The target is an archaeal phenylacetic acid degradation protein, or possibly one domain of it. The site, approached here by a nanobody, combines a loop near the N-terminus, a helix, and neighbouring strands and loops that include the C-terminal end.

Target sequence: MTEDTAFHPTFPGFGRMVGLRPVEYGDGECTVEVEVKEAHLNAGGVAHGGLHATLLDTALGGALLSLVRPEEWCATAEIVVSYIRPSTEGMTLTANGKVVKRGKSIAHMEGEIRDSEGRLIATAKGTWAIWKVD

Starting nanobody: QVQLVESGGGLVQAGGTLKLSCAASGSLPHITLFAWYRQAPGKQRELVASIKAGFFIKYADSVKGRFTISKDNAENTLYLRMNSLKPEDTAVYYCKAQDPRYRNGPAYWGQGTQVTVSS

Folding the sequences together gives this model.
């Protein structure tokens, strides 16, 4: 964790509802976790793919937010998730996102989710739009 | 419209602590960028600390480790706790709230509160 970045102790909105736990962000990287709970499961009894997508979207976005200037904002333009292994109740999922390349108005991102044993759960690639807020 | 009112400024000795508050009122549904800026005499306004998307915090290098930004969503109040104050921290401190969704989205500023740190 760099000394110039931190997380607010209260996760707002959807992240709070899903139960995301921040770990660290800075230097073009971001790490976020979640514990899989019953509310995250699909009808087949494994975590809904939306959980992984939410976790990765947050980690990739946080990675870019660590690099943007105070007057810059960003938003997801595209995220593509590949689901490698199912996740079951009680697992802790850790997403690591990183900026691959930051252009003027577009950034390219990649990330992955691993469980507590280091097994690969999911991967992502994404594109974020960047703009200045005046 | 959003209205911002700062308070908590004053005169303090070097090494001291102050806590600034910025009470926000009005229509806030898309205001997700909150920040403290400061402007010392003869200098340009500079970022001190920000919260983006209600969660991601960043500090200017000059204040990291000494200042803490936070926001109380129930009270719609932004805070800046300033520890280990130095004479170089003397400035008018402004809070900012902004809807970041659009390039021309509205930004709101408070009137500022003076912080003076004596040696």
């Amino acid at each position: 964790m760099t000394e110039d970045t931190a997380f607010h102790p209260t996760f707002p909105g959807f992240g709070r509802m899903v139960g995301l736990r921040p770990v660290e962000y800075g230097d073009g990287e971001c790490t976020v976790e979640v514990e899989v709970k019953e509310a995250h499961l699909n009808a087949g009894g494994v975590a809904h793919g939306g959980l992984h997508a939410t976790l990765l979207d947050t980690a990739l976005g946080g990675a870019l937010l660590s690099l943007v200037r105070p007057e810059e904002w960003c938003a997801t333009a595209e995220i593509v998730v590949s689901y490698i292994r199912p996740s079951t109740e009680g697992m802790t999922l850790t997403a690591n996102g990183k900026v691959v390349k930051r252009g003027k108005s577009i950034a390219h991102m990649e990330g992955e989710i691993r469980d507590s044993e280091g097994r690969l759960i999911a991967t992502a690639k994404g594109t974020w739009a960047i703009w200045k807020v005046d | 419209q959003v209205q911002l009112v700062e308070s908590g400024g004053g005169l303090v000795q070097a090494g001291g602590t102050l806590k600034l508050s910025c009470a926000a009122s009005g229509s806030l549904p898309h205001i997700t960028l909150f920040a403290w800026y400061r402007q010392a005499p003869g200098k340009q306004r500079e970022l001190v600390a920000s919260i983006k998307a209600g969660f991601f915090i960043k500090y200017a290098d000059s204040v990291k480790g000494r200042f803490t930004i936070s926001k109380d969503n129930a009270e719609n109040t932004l805070y800046l706790r300033m520890n280990s104050l130095k004479p170089e921290d003397t400035a008018v401190y402004y809070c900012k709230a902004q809807d970041p969704r659009y390039r021309n989205g509205p930004a709101y500023w408070g009137q500022g509160t003076q912080v003076t740190v004596s040696s």

Numbering is sequential along each chain, not by an antibody scheme. All structures and binding effects are model predictions, and experiments might disagree. Each mutant is compared with the parent sequence, the best design so far. Substituted residues always belong to the binder, and the residues they contact to the target.

## Mutant 1

F56L replaces a CDR2 ring lying against the target's Phe7, Tyr25, Gly62 and Leu65. In CDR3, Y102E and N104S alter residues that graze Trp131, Val133 and Asp134. The predicted effect is strongly negative. No reliable complex emerges, so the cause cannot be located.

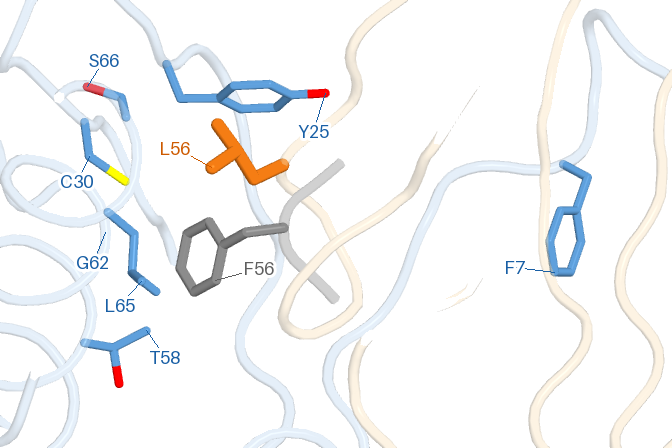
F56L near target Phe7, Tyr25 and Leu65, with the old side chain gray, the new one orange and target residues blue. Here and below, any dashes link polar atoms that lie close in one sampled model; some don't hold up in repeat predictions, and the text doesn't count them.

## Mutant 2

L33F enlarges a CDR1 residue resting on the target's Trp73, and I51V shortens one that brushes His8. The pair is predicted to improve binding and becomes the parent sequence. Phe33 keeps the Trp73 contact, Val51 has no steady partner, and the binder's Arg103 gains a backbone hydrogen bond with target Asp134. Aromatic packing may help, although neither substitution is isolated.

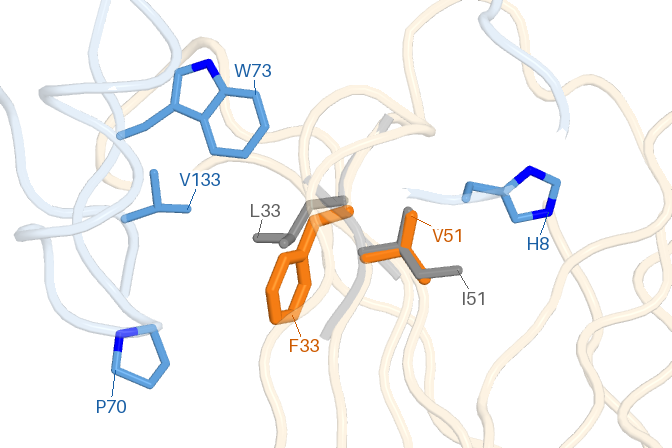
L33F and I51V with target His8, Pro70 and Trp73.

## Mutant 3

F55W enlarges a CDR2 ring nestled among the target's Phe7, His8, Thr10, Phe11, Pro12 and Pro22. Y59K replaces a tyrosine that packs against Asp4 and pairs with its backbone. This mutant is far inferior by the score. Its placement is uncertain, and either change could be responsible.

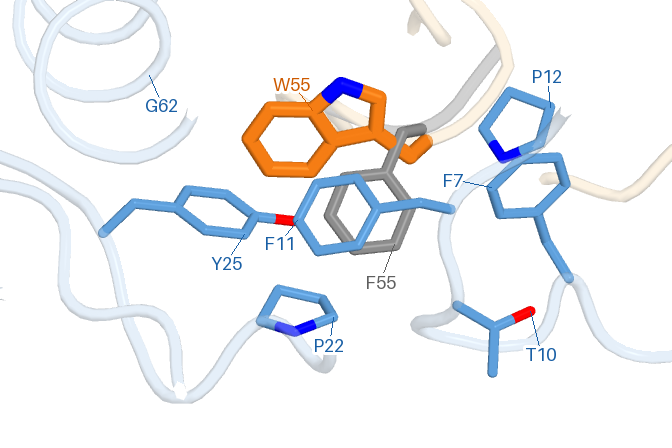
F55W near target Phe7, Phe11, Pro12 and Pro22.

## Mutant 4

F56R puts a charge where the ring meets the target's Tyr25 and Leu65, while Y102R changes a residue just reaching Trp131 and Val133. Together they are predicted to impair binding severely. No dependable pose results, perhaps because arginine suits the largely nonpolar surface around position 56 poorly.

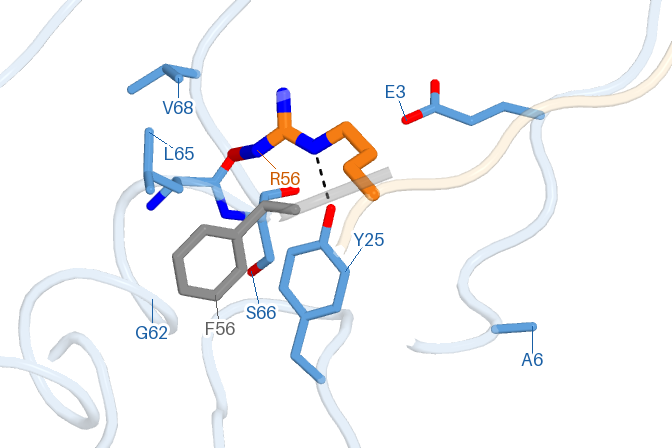
F56R near target Tyr25, Leu65 and Ser66.

## Mutant 5

F33D and P100A replace residues that both lean on the target's Trp73, and Y59E places an acid beside its Asp4. The predicted effect is strongly negative. The complex is not modelled with confidence, but lost tryptophan packing and charge repulsion are plausible causes.

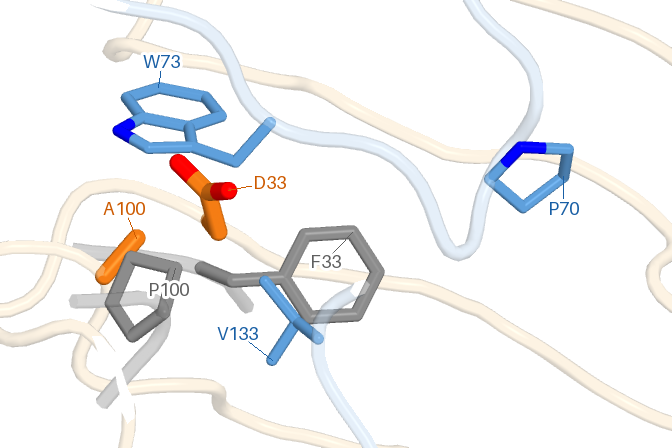
P100A and F33D with target Pro70, Trp73 and Val133.

## Mutant 6

F33L restores leucine against the target's Trp73. K58R replaces a lysine that contacts Thr5 and Ser66 and hydrogen-bonds to the backbone of Leu65, Ser66 and Val68. By the score, the mutant is inferior. Arg58 keeps those bonds and adds a salt bridge to Asp4, and Leu33 still meets Trp73. The smaller side chain at 33 may explain the loss, which would agree with mutant 2.

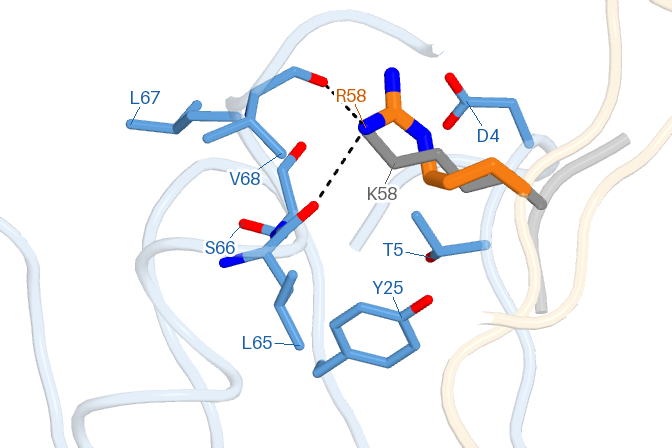
K58R with target Asp4, Leu65, Ser66 and Val68.

## Mutant 7

F55Y adds a hydroxyl among the target's N-terminal loop residues, D99W adds bulk at a faint Val133 contact, and R103L replaces an arginine salt-bridged to Asp134. These substitutions are predicted to impair binding greatly. Without a credible pose, loss of the salt bridge is only one possible explanation.

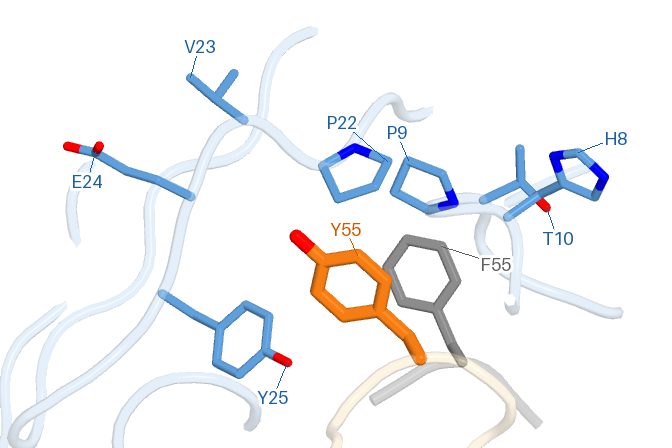
F55Y near target His8, Thr10 and Pro22.

## Mutant 8

Y59R and R103H change residues whose backbones pair with the target's Asp4 and Asp134, respectively. The mutant proves far inferior by the score and has no settled orientation. Arginine might seem suited to an acidic neighbour, but charge matching evidently does not suffice here.

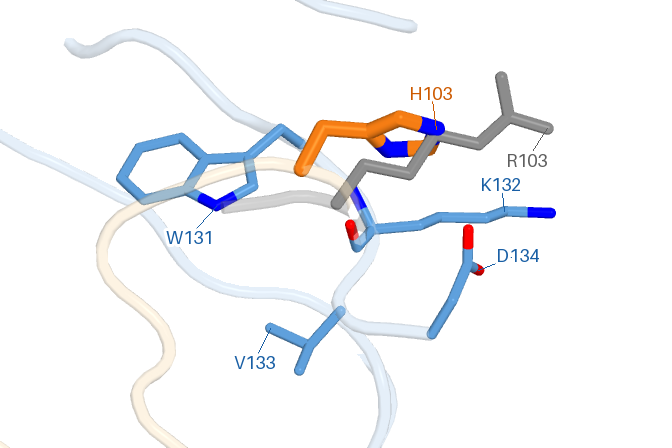
R103H near target Trp131, Val133 and Asp134.

## Mutant 9

K52R alters a lysine that packs against the target's Pro70 and Trp73 and bonds to the backbone of Arg69 and Glu72. K58E reverses the charge facing the backbone of Leu65, Ser66 and Val68. A strongly negative effect is predicted. No trustworthy complex forms, possibly because both lysine anchors are disturbed at once.

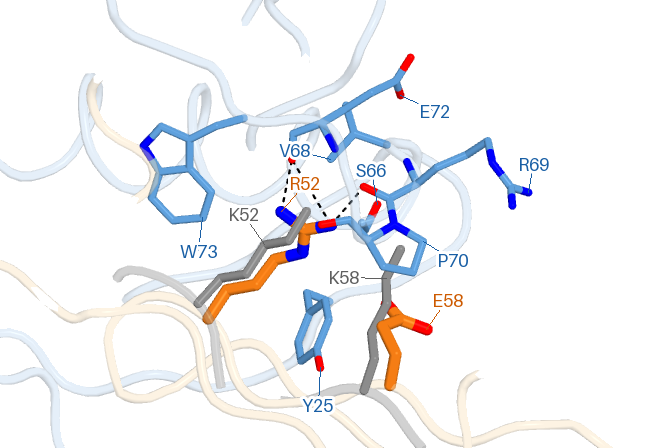
K52R and K58E with target Ser66, Val68, Arg69 and Glu72.

## Mutant 10

A53G and P100M both replace residues touching the target's Trp73; the proline's backbone also bonds to Trp131. The predicted effect is positive, and this becomes the parent sequence. Met100 retains both contacts and extends to Glu71, Glu72 and Val133, while Gly53 only skims the surface. The binder's Thr32 now reaches Trp73, and its Gln98 bonds to the Asp134 backbone. Flexible methionine probably fills this surface better, though glycine may contribute.

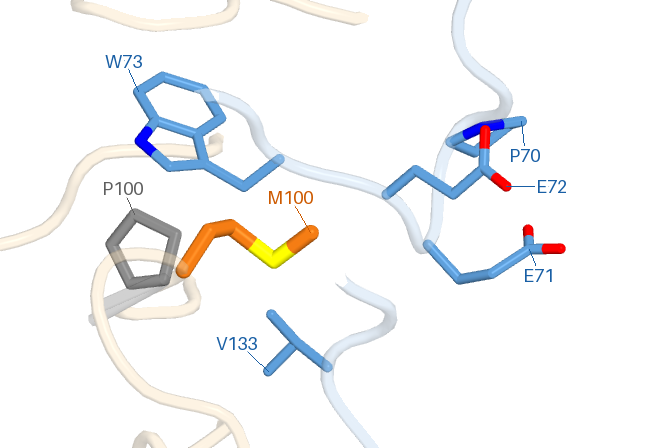
P100M with target Glu71, Glu72, Trp73 and Val133.

## Mutant 11

F56Y adds a hydroxyl near the target's Tyr25 and Gly62, and I57L reshapes a residue lying along Ala6, Phe7 and His8. K58Y removes the lysine that bonds to the backbone around Ser66 and now also pairs with Glu3. The combination is predicted to impair binding severely. Tyr56 loses Phe7, Tyr58 finds no steady partner, and backbone bonds to Asp4, Ala6 and His8 disappear, suggesting that CDR2 slips off the N-terminal loop.

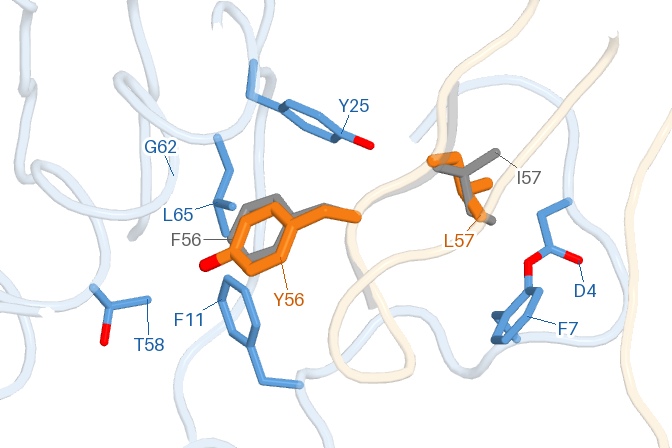
F56Y and I57L with target Asp4, Phe7 and Tyr25.

## Mutant 12

F56Y recurs at the Phe7 and Tyr25 contact, now with I57V beside the target's Ala6 and Y59Q opposite its Asp4. The mutant is far inferior by the score. Val57 keeps only a backbone bond to Tyr25, Gln59 disengages, and the same backbone pairing breaks. The shared tyrosine is a suspect but is never tested alone.

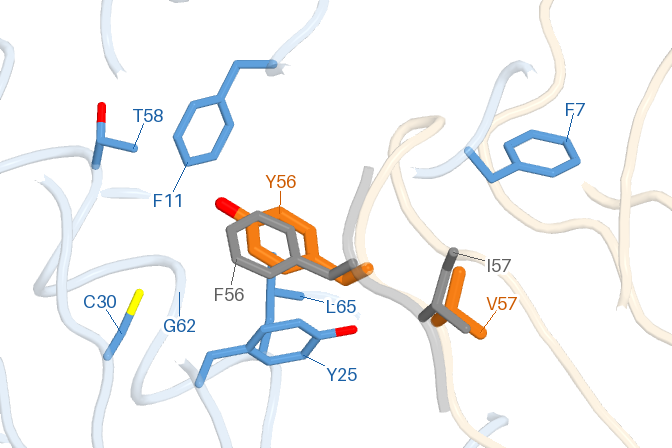
F56Y and I57V with target Phe7, Tyr25 and Leu65.

## Mutant 13

T32L enlarges a residue against the target's Trp73, and K52T shortens the lysine reaching the Arg69 and Glu72 backbone. The predicted effect is strongly negative. The pose is unresolved, though threonine is probably too short to make the lysine's hydrogen bonds.

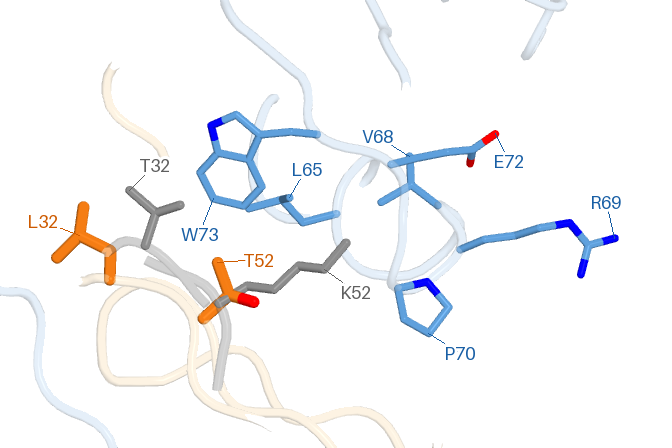
K52T and T32L with target Arg69, Glu72 and Trp73.

## Mutant 14

M100Y introduces a ring where methionine spans the target's Glu71, Glu72, Trp73 and Val133. R103M replaces an arginine resting on Trp131 and paired with the Asp134 backbone. Binding is predicted to be greatly impaired. Tyr100 adds contacts with Pro70, but Met103 and the binder's Gln98 both lose their bonds to Asp134. Releasing the target's C-terminus may outweigh the extra packing.

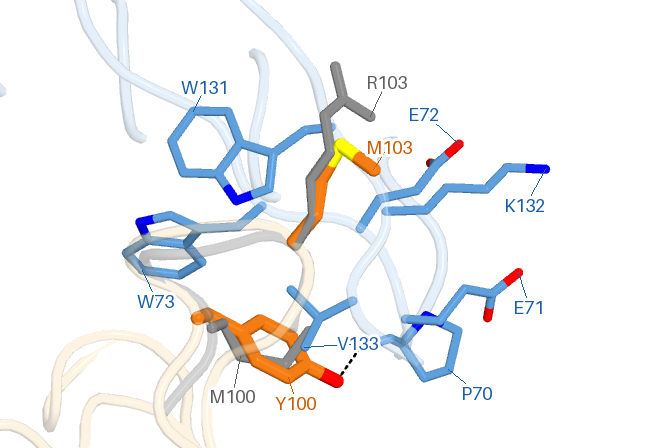
M100Y and R103M with target Pro70, Trp73 and Trp131.

## Mutant 15

F55Y and F56N make both CDR2 rings' positions more polar, the first facing the target's Phe11 and Pro12, the second its Tyr25 and Leu65. The result is inferior by the score. Tyr55 moves toward Tyr25 and Leu65, Asn56 bonds to the Gly62 backbone, and the binder's Ile57 leaves Ala6 and His8. The new contacts apparently do not repay those lost along the loop.

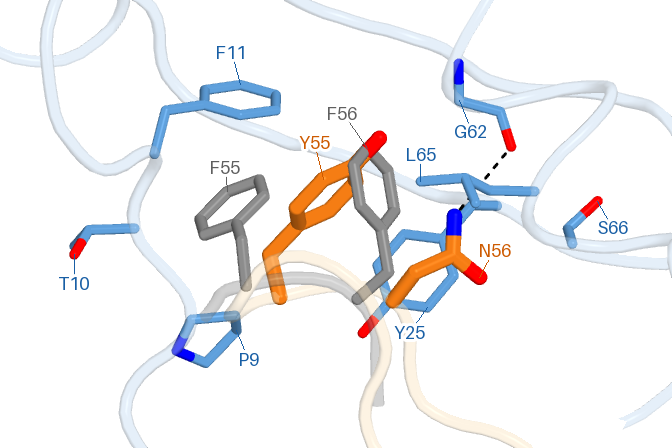
F55Y and F56N with target Phe11, Tyr25, Gly62 and Leu65.

## Mutant 16

G54N and D99H alter marginal contacts, the first with the target's His8 and Thr10, the second with Val133. The predicted effect is strongly negative. The contacts change little and do not explain this. Glycine may permit a CDR2 turn that asparagine strains.

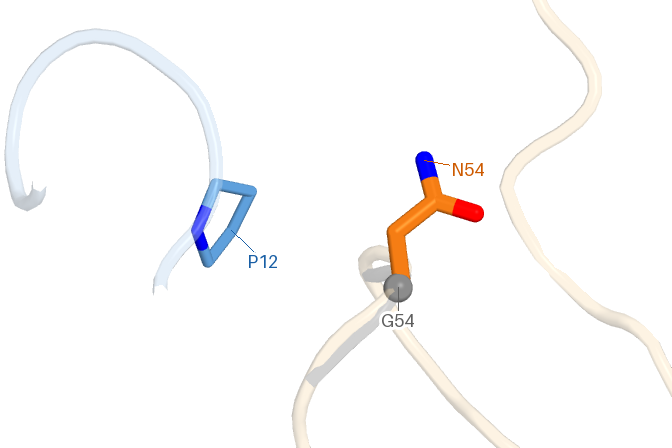
G54N beside target Pro12.

## Mutant 17

F56L again removes the ring touching the target's Phe7 and Tyr25, this time with R103P at the Trp131 and Asp134 contact. The mutant scores as far inferior. Pro103 preserves those contacts, but the binder shifts: Leu56 lies on Tyr25, Leu65 and Ser66, and its neighbour Phe55 leaves Phe7 and His8. The new position may offer too little packing in return.

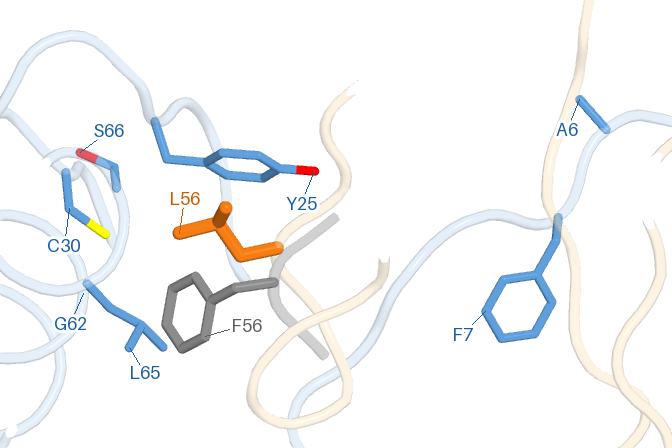
F56L with target Tyr25, Leu65 and Ser66.

## Mutant 18

F55W and F56L exchange the rings that flank the target's Phe7, and K58E replaces the lysine bound to Glu3 and the backbone around Ser66. The combination is predicted to improve binding and is carried forward. In a shifted pose, Trp55 spans Phe11, Pro12, Pro22, Tyr25 and Gly62, while Leu56 covers Tyr25, Leu65 and Ser66. Glu58 scarcely reaches the target, and the binder's Lys52 takes over the bonds to the Leu65 and Val68 backbone.

Each substitution appeared earlier in an unsuccessful mutant, so context matters. Plausibly leucine makes room for tryptophan, and the shift makes Lys58 dispensable.

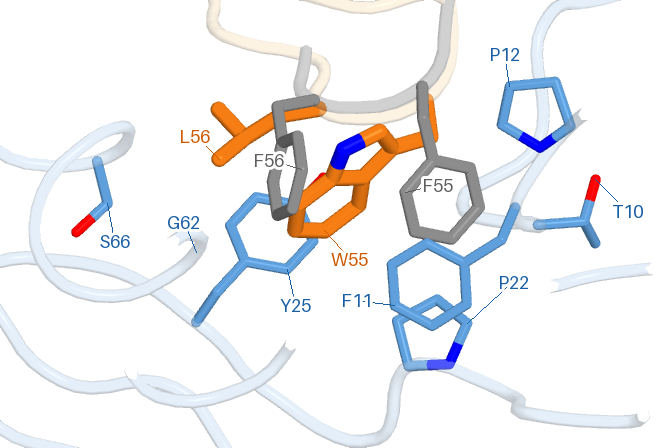
F55W and F56L with target Phe11, Pro12, Tyr25 and Gly62.

## The design and its site

Mutant 18 is the best design overall, far superior to the start by the score and with a confidently predicted interface. It carries L33F, I51V, A53G, F55W, F56L, K58E and P100M.

Final sequence: QVQLVESGGGLVQAGGTLKLSCAASGSLPHITFFAWYRQAPGKQRELVASVKGGWLIEYADSVKGRFTISKDNAENTLYLRMNSLKPEDTAVYYCKAQDMRYRNGPAYWGQGTQVTVSS

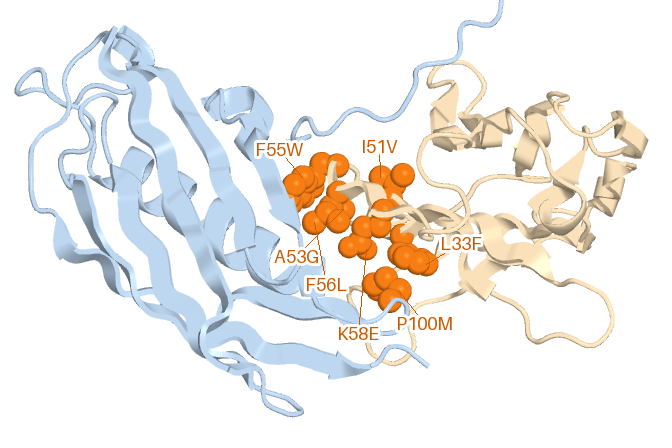
The final complex, with the target pale blue, the binder pale orange and side chains that differ from the start as orange spheres.

The predictions favor hydrophobic packing on two target surfaces. Between Phe11, Pro22, Tyr25 and Leu65, binder positions 55 and 56 work as a pair: two phenylalanines or, better when accompanied by Glu58, tryptophan and leucine. Ile57 adds packing on target Phe7. Around target Pro70, Trp73 and Val133, the preferred binder residues are an aromatic Phe33 and a long, flexible Met100.

Polar contacts favor keeping the binder's Lys52, which reaches the target backbone, and its Gln98 and Arg103, which hold Asp134. Changes best avoided include polar or charged residues at 56, an acid at 33, and replacement of Lys52, Gly54, Tyr59 or Arg103. Each was tested only alongside other substitutions, so these cautions are provisional.